# Antibody variants against a DUF6879 domain-containing protein

Target, a DUF6879 domain-containing protein from Actinomycetes: MEPISEEQRDSYFTAYRREALHLETRDIYSTDIERSRFQTWLRGEALDPTAEAEWWRPWFEMMAVNRAAGKTLRRLRVVSEPVTKYIYFEWLDAFNLVQSGEDVRWLPRRRASRLLLPGNDFWMFDSEILTFTHFDGDGHVLDHELTTDPAIVRQCEAAFEAAWDVATPHHEYEPPQA

Starting Fv, numbered sequentially along each chain: VH: EVQLVESGGGLIQPGGSLRLSCVVSGFTFSGYPMSWIRQAPGKGLEWVSVIIGSTLIYYADSVKGRFTISRDSSQNTLYLQMNSLRAEDTAVYYCARIYKGDAAWGQGTLVTVSS VL: DIQMTQSPSPLSASVGDRVTITCQASQDIYSQLNWYQQKPGKAPKLLIHDASSLQAGVPSRFSGSGSGTDFTFTISSLQPEDIATYYCQQDLPFLLTFGGGTKVEIK

This is the structural model for those sequences.
């Protein structure tokens, strides 16, 4: 595994040629919880649509280029039910990910006991390039690593596809709250 | 077949309140963002508000603080509570599902704000 | 806010004419643009999504093109039933901004 910078990892978001896969398995990502947009929503206040358009603009720009080139992106979220307010907000946000062109599915962790999932969140590009993100115990990003080892790539892709096949499409999933 | 039916429009004096309703059928209501869009007589279309799920909400600046969008998924109904109405709020109000390359509109309900 | 500027408004043409309506966004909206037709007393009807994708059942004389900030809507041969007001609408998240509309009339 090679260490990579966040900038190097992010370069693949436009450089891939065919398909991106994203596995997210945490109930907590600390930088997201600290953002004012989540805290505003948590207080029951309406978000400012101009600020939200600027927040989403870099992702929509990238996805517009990818869609025009015929590239796809599938996102799988493994979550613990009943969900926290943070995961519920992420579910609301995912309507925009789908609008941008992603295929998004949700998997309750209690339905994952029969699956062999990787220990870390990952991005995979073109069934070839696999990047992992490492988190500390509080959910802060520590670093990233990359591999092209075909054996590791095949294992993670098989795990993603097995989980994907039993996951619920975004429009069919409403997360239960405590 | 998708149907959206607005109701609750009428004549009201400035400073008054109205609640609009939109009953929907033909799709899974909770799975779609829903919008209110208005059109003043002889004028163009103006977006008013959108609700995503039941709690992620956006308003146009012209209505912020006066209008409240909400939805009741058990009754398949979208609401717009309009308070502190002004003459410039006079319009046909449309309920719409505009999302990901598709659009469905109701026939509209007229709100007239006049002394 | 993203502003959408339509031109011309209004537009007069004869049956059989090629009609062209333009829409300009104040900033890049990629291909996130829709075209609607509205007849008097009716709700708007979506004709084209994603700048150029024709809705099912919409006649092939209607077309759309463009990306970025400059978009074009075309009726290749105007028919009497095409008398309506046409609106562009950007649908980047959270700002469903409409153009001012173009009323198409028969000479």
């Amino acid at each position: 595994m090679e260490p990579i910078s966040e900038e190097q990892r992010d370069s693949y978001f436009t450089a891939y040629r065919r398909e991106a896969l994203h596995l997210e398995t945490r109930d907590i990502y600390s930088t997201d919880i600290e953002r004012s947009r989540f805290q505003t929503w948590l207080r029951g206040e309406a978000l400012d649509p101009t600020a939200e358009a600027e927040w989403w603009r870099p992702w929509f720009e990238m996805m517009a280029v990818n869609r025009a080139a015929g590239k796809t992106l599938r996102r799988l979220r493994v979550v613990s039910e009943p969900v926290t307010k943070y995961i519920y907000f992420e579910w609301l946000d995912a309507f925009n990910l789908v609008q941008s062109g992603e295929d998004v599915r949700w998997l309750p962790r209690r339905r994952a006991s029969r699956l062999l999932l990787p220990g870390n969140d990952f991005w995979m590009f073109d069934s070839e390039i696999l990047t992992f993100t490492h988190f500390d115990g509080d959910g802060h990003v520590l670093d990233h690593e990359l591999t092209t080892d075909p054996a590791i790539v095949r294992q993670c892709e098989a795990a993603f596809e097995a989980a994907w096949d039993v996951a619920t499409p975004h429009h069919e999933y409403e997360p239960p709250q405590a | 077949e998708v149907q959206l039916v607005e109701s609750g429009g009428g004549l009201i004096q400035p400073g008054g309140s109205l609640r609009l309703s939109c009953v929907v059928s033909g799709f899974t209501f909770s799975g779609y963002p829903m919008s209110w869009i208005r059109q003043a007589p002889g004028k163009g279309l103006e977006w008013v508000s959108v609700i995503i799920g039941s709690t992620l909400i956006y308003y146009a600046d012209s209505v912020k603080g006066r209008f409240t969008i909400s939805r009741d998924s058990s009754q398949n109904t979208l609401y717009l509570q309009m308070n502190s109405l002004r003459a410039e709020d006079t319009a046909v109000y449309y309920c719409a599902r505009i999302y990901k390359g598709d659009a469905a509109w109701g026939q509209g309900t007229l709100v007239t704000v006049s002394s | 806010d993203i502003q959408m500027t339509q031109s011309p408004s209004p537009l007069s043409a004869s049956v059989g004419d090629r009609v062209t309506i333009t829409c300009q966004a104040s900033q890049d909206i990629y291909s996130q643009l829709n075209w609607y037709q509205q007849k008097p007393g009716k709700a708007p009807k979506l004709l084209i999504h994603d700048a150029s994708s024709l809705q099912a059942g919409v006649p092939s004389r209607f077309s759309g093109s463009g990306s970025g900030t400059d978009f074009t809507f075309t009726i290749s041969s105007l028919q009497p039933e095409d008398i309506a007001t046409y609106y562009c609408q950007q649908d980047l998240p959270f700002l469903l901004t409409f153009g001012g509309g173009t009323k198409v009339e028969i000479k």

All structures and changes in binding described here were predicted, not measured.

## Heavy Y59->G

Heavy Y59->G was predicted to be harmful, so the starting design remained the parent. This CDR-H2 tyrosine had only grazed target P49, and glycine made no lasting contact. So small a loss hardly explained the result; glycine may have loosened the local backbone.

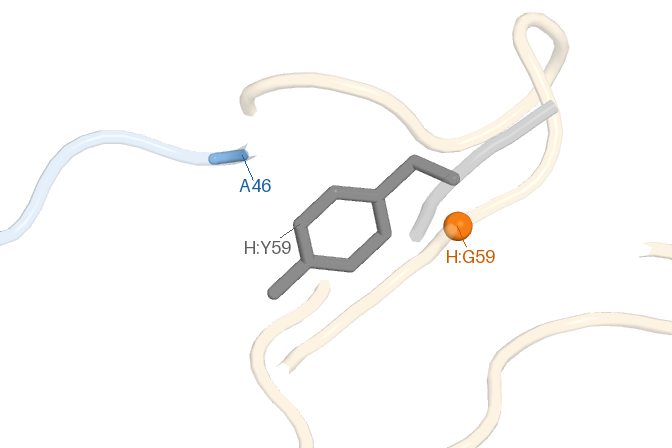
Heavy Y59->G near target A46, with the old side chain gray, the new one orange and target residues blue. Here and below, any dashes link polar atoms that lie close in one sampled model; the description keeps to bonds found in a majority of the models.

## Heavy T55->I and Y99->K

Computed binding fell sharply with heavy T55->I and Y99->K. In CDR-H2, isoleucine traded a hydrogen bond to target W41 for nonpolar contact. In CDR-H3, tyrosine had hydrogen-bonded to the target F95 backbone and rested against F95, V98 and H171, whereas lysine only brushed Q99. Either replacement could have been responsible.

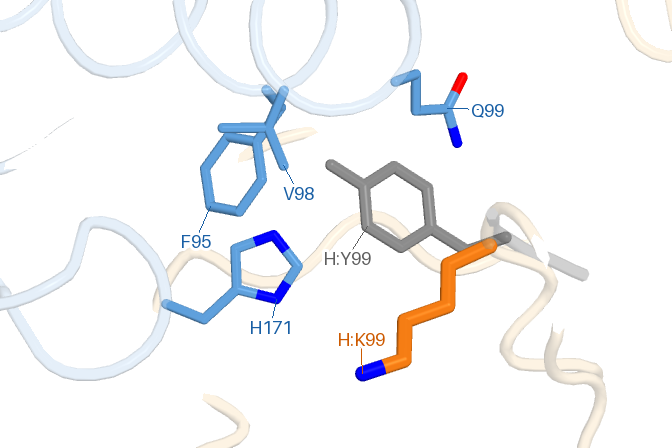
Heavy Y99->K with target F95, V98, Q99 and H171.

## Heavy I52->G and Y99->P

The calculation disfavored heavy I52->G with Y99->P. Glycine in CDR-H2 scarcely reached target F95, which isoleucine had covered, and proline kept none of the tyrosine's contacts. The binder also shifted on the target, perhaps because both replacements withdrew support from F95.

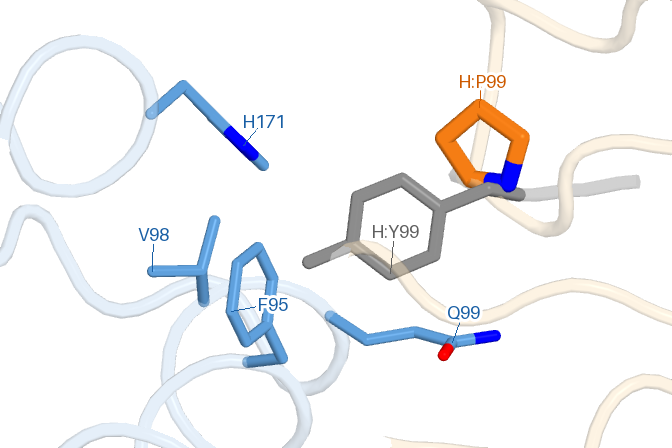
Heavy Y99->P with target F95, V98, Q99 and H171.

## Light Y30->F

Light Y30->F was expected to help, and this variant became the parent. The CDR-L1 ring still lay against target E61 and A64 and now reached F60, while light Q27 and D28 gained hydrogen bonds to target R57. A small resettling of the loop may have contributed.

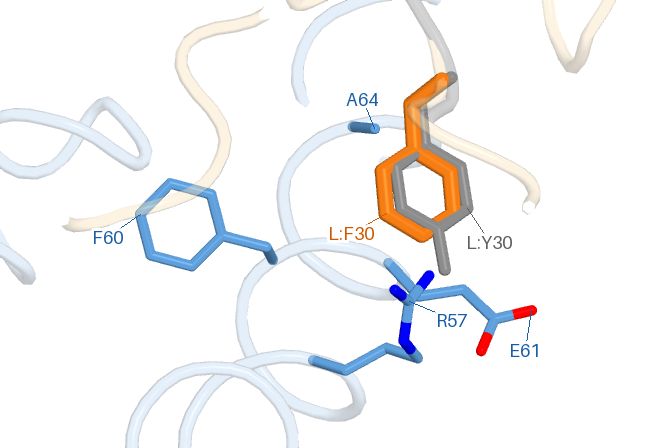
Light Y30->F with target R57, F60, E61 and A64.

## Light F30->N and P93->Q

Light F30->N with P93->Q left computed binding about level, and the parent stayed. Asparagine gave up the ring's packing. In CDR-L3, glutamine exchanged proline's contacts with target F60 and N96 for contacts with E52 and A53 and a hydrogen bond to N96. Gains and losses may have cancelled.

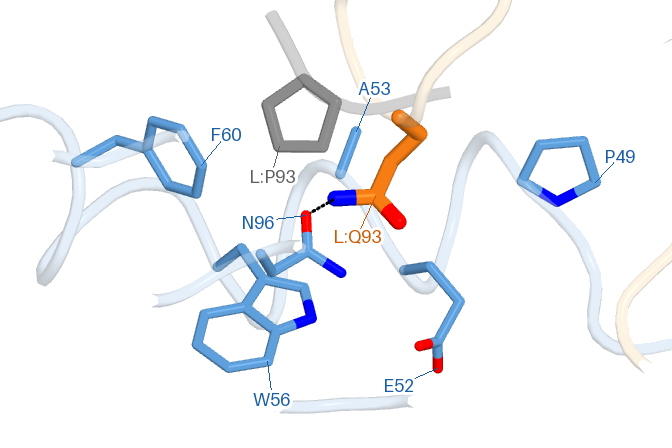
Light P93->Q with target E52, A53, F60 and N96.

## Heavy G31->L and Y99->M

The modelled interface improved with heavy G31->L and Y99->M, and both were carried forward. In CDR-H1, glycine had offered a backbone hydrogen bond to target H171; leucine instead nestled against W91, H171, E172 and E174. Methionine only skimmed target Q99 and H171. Leucine's added packing seemed the likelier benefit, though the replacements were not separated.

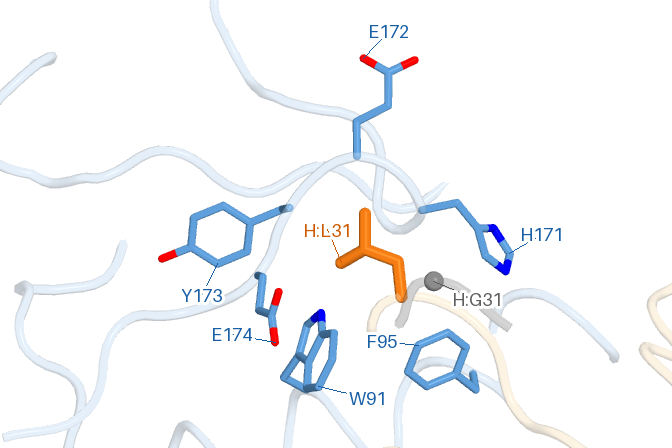
Heavy G31->L with target W91, H171, E172 and E174.

## Heavy I52->V

Heavy I52->V was predicted to be harmless but no gain, and was not kept. Valine met target L92 and F95 just as isoleucine had, suggesting that a slightly smaller branched side chain sufficed on this hydrophobic patch.

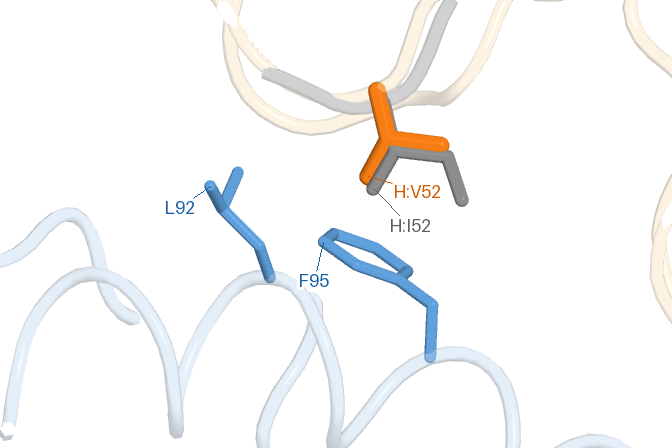
Heavy I52->V with target L92 and F95.

## Heavy L31->A and light F30->Y

Heavy L31->A with light F30->Y was expected to hurt badly. Alanine retained target H171 but lost W91, E172 and E174. Tyrosine kept the ring's contacts and added a hydrogen bond to target E61, although light D28 lost its bond to R57. The shortened heavy side chain was the more obvious suspect.

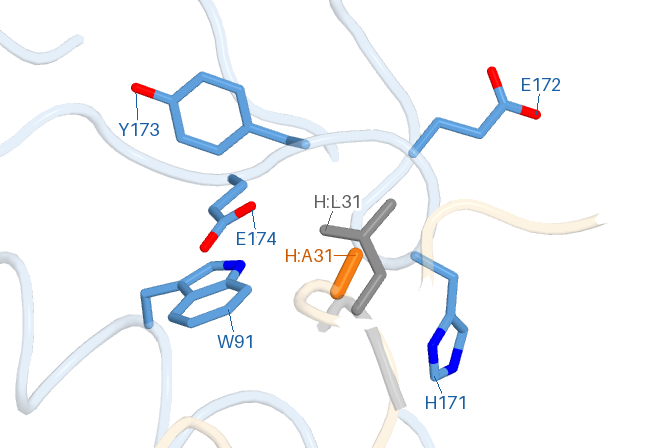
Heavy L31->A with target W91, H171, E172 and E174.

## Light F30->L

Computed binding hardly moved with light F30->L, so phenylalanine stayed. Leucine lay against the same target residues, E61 and A64, indicating that this helical surface did not require an aromatic ring.

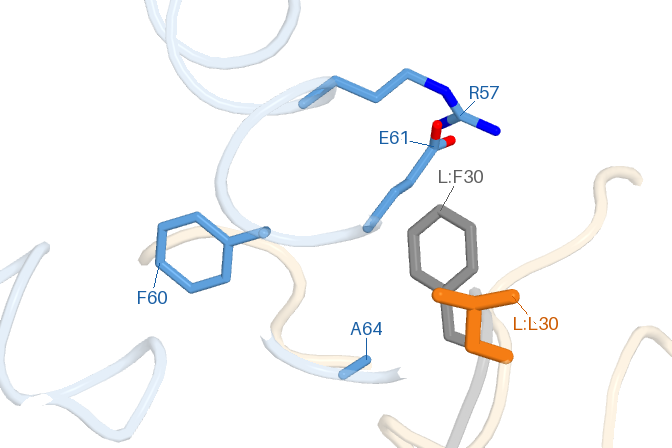
Light F30->L with target E61 and A64.

## Heavy G53->L and S54->F

Heavy G53->L with S54->F was strongly disfavored by the calculation. These small CDR-H2 residues had sat just within reach of the target, glycine near W91 and L92 and serine near Y88. The variant could not be placed reliably, so its contacts were unknown. Bulk may have crowded the helix or distorted the loop.

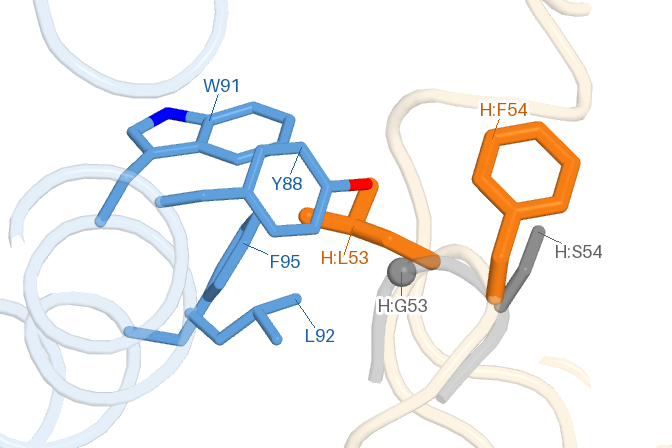
Heavy G53->L and S54->F with target Y88, W91, L92 and F95.

## Light F30->Y

Alone, light F30->Y was predicted to be neutral and was not adopted. Tyrosine kept target E61 and A64 and added V65. This pointed to heavy L31->A as the main cause of the earlier paired loss. It also suggested that phenylalanine's original advantage depended on context, rather than on any general penalty for the hydroxyl.

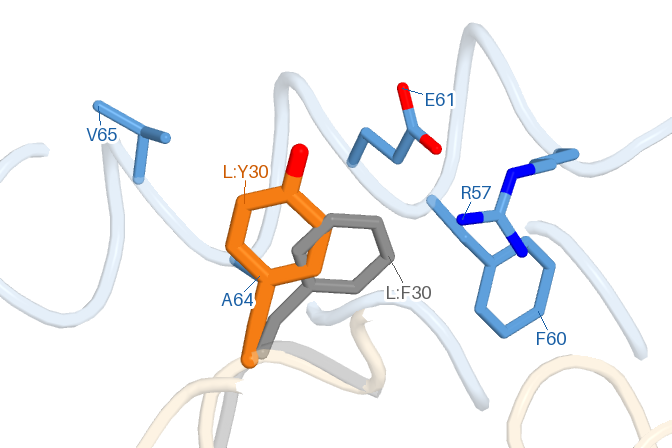
Light F30->Y with target E61, A64 and V65.

## Heavy L31->S

Computed binding went down with heavy L31->S. Serine hydrogen-bonded to the backbone of target H171 and Y173 but gave up W91, E172 and E174, while heavy T55 and L56 lost their packing against target W41. The new polar bonds apparently could not make up for leucine's broader coverage.

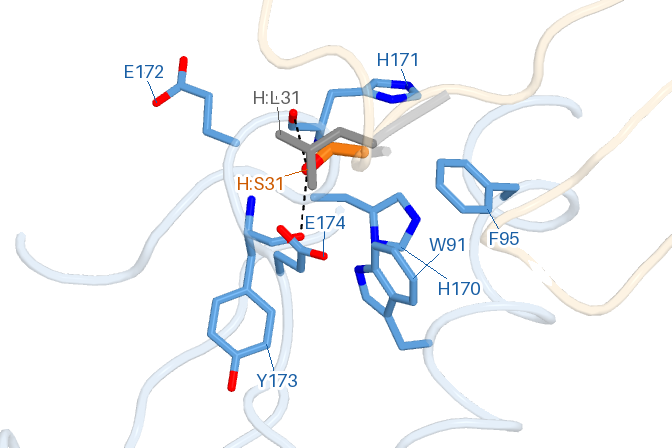
Heavy L31->S with target W91, H171, E172, Y173 and E174.

## Heavy K100->L

The calculation was indifferent to heavy K100->L, and lysine stayed. Leucine removed a positive CDR-H3 charge near target R67 while preserving the packing and backbone hydrogen bond with Q99. Any relief of repulsion may have been minor, or offset by the loss of a salt bridge between heavy K64 and target D48.

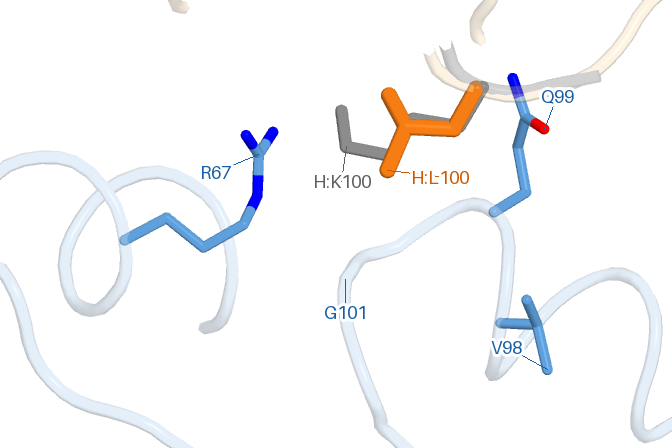
Heavy K100->L with target R67 and Q99.

## Heavy L56->V and light F30->L

The modelled interface deteriorated severely with heavy L56->V and light F30->L. In CDR-H2, leucine had spanned target W41, L47 and L92; valine reached only L92, and heavy T55 lost its backbone hydrogen bond to W41. The light replacement kept its contacts and had been neutral alone, so valine was probably too short for this hydrophobic cluster.

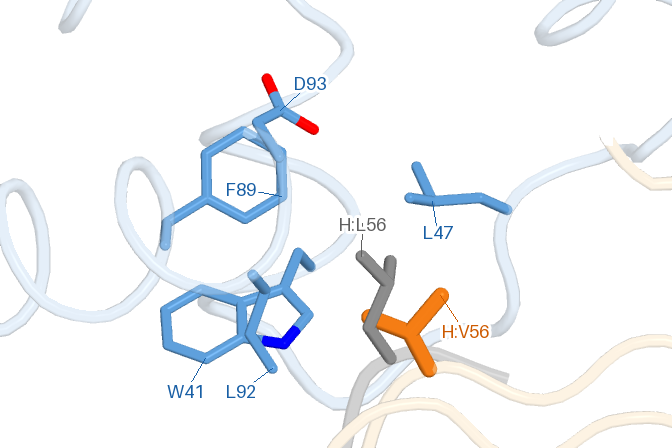
Heavy L56->V with target W41, L47 and L92.

## Light F30->K and P93->F

Light F30->K with P93->F was predicted to be helpful, giving a new parent. Lysine lay against target E61 and V65, with no salt bridge seen. Phenylalanine kept proline's contacts with target W56 and N96 and exchanged F60 for E52, while light Q32 picked up F60 and A64. A larger ring beside W56 was a plausible benefit, but neither replacement was tried alone.

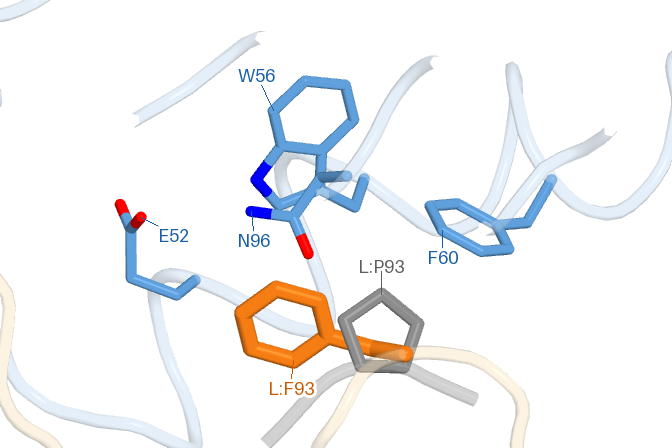
Light P93->F with target E52, W56, F60 and N96.

## Heavy L31->I and light L95->S

Heavy L31->I with light L95->S was expected to hurt, and the parent was retained. Isoleucine kept leucine's partners and added target F95 and Y173. In CDR-L3, serine nearly lost touch with target P49, and light F93 came away from N96. Lost nonpolar cover on P49 may have been the cost, although isoleucine's different branching could not be excluded.

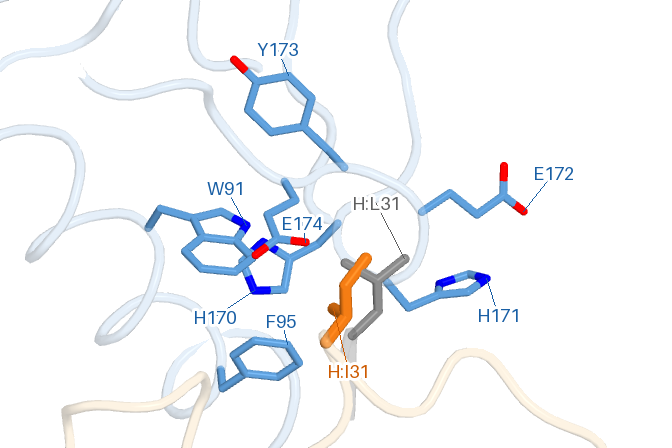
Heavy L31->I with target W91, F95, H171, E172, Y173 and E174.

## The final design and what the predictions favored

The best design carried heavy G31->L and Y99->M and light Y30->K and P93->F. Its interface was modelled with confidence, and its predicted binding was far better than that of the start.

Final Fv: VH: EVQLVESGGGLIQPGGSLRLSCVVSGFTFSLYPMSWIRQAPGKGLEWVSVIIGSTLIYYADSVKGRFTISRDSSQNTLYLQMNSLRAEDTAVYYCARIMKGDAAWGQGTLVTVSS VL: DIQMTQSPSPLSASVGDRVTITCQASQDIKSQLNWYQQKPGKAPKLLIHDASSLQAGVPSRFSGSGSGTDFTFTISSLQPEDIATYYCQQDLFFLLTFGGGTKVEIK

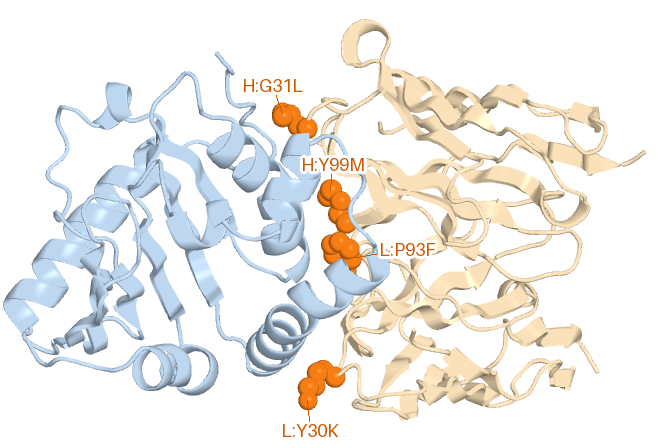
The final complex, with the target pale blue, the binder pale orange and side chains that differ from the start as orange spheres.

The predictions favored nonpolar side chains with enough reach: leucine at heavy 31 against target W91, H171, E172 and E174, and leucine at heavy 56 against L47 and L92. Isoleucine or valine served at heavy 52, over target L92 and F95. With less certainty, because the evidence came from pairs, they favored phenylalanine at light 93 beside target W56 and leucine at light 95 on P49.

Polar contacts that persisted, without being tested alone, joined heavy T55 to target W41, heavy Y58 to E52 and light D50 to R67. Light 30 accepted varied side chains, and heavy 100 took lysine or leucine.

The calculation argued against small residues at heavy 31, valine at heavy 56, glycine at heavy 59 and bulk at heavy 53 and 54 together. Lysine and proline at heavy 99, isoleucine at heavy 55 and glycine at heavy 52 appeared only in disfavored pairs. Overall, well-fitted hydrophobic packing was favored over extra hydrogen bonds gained at its expense.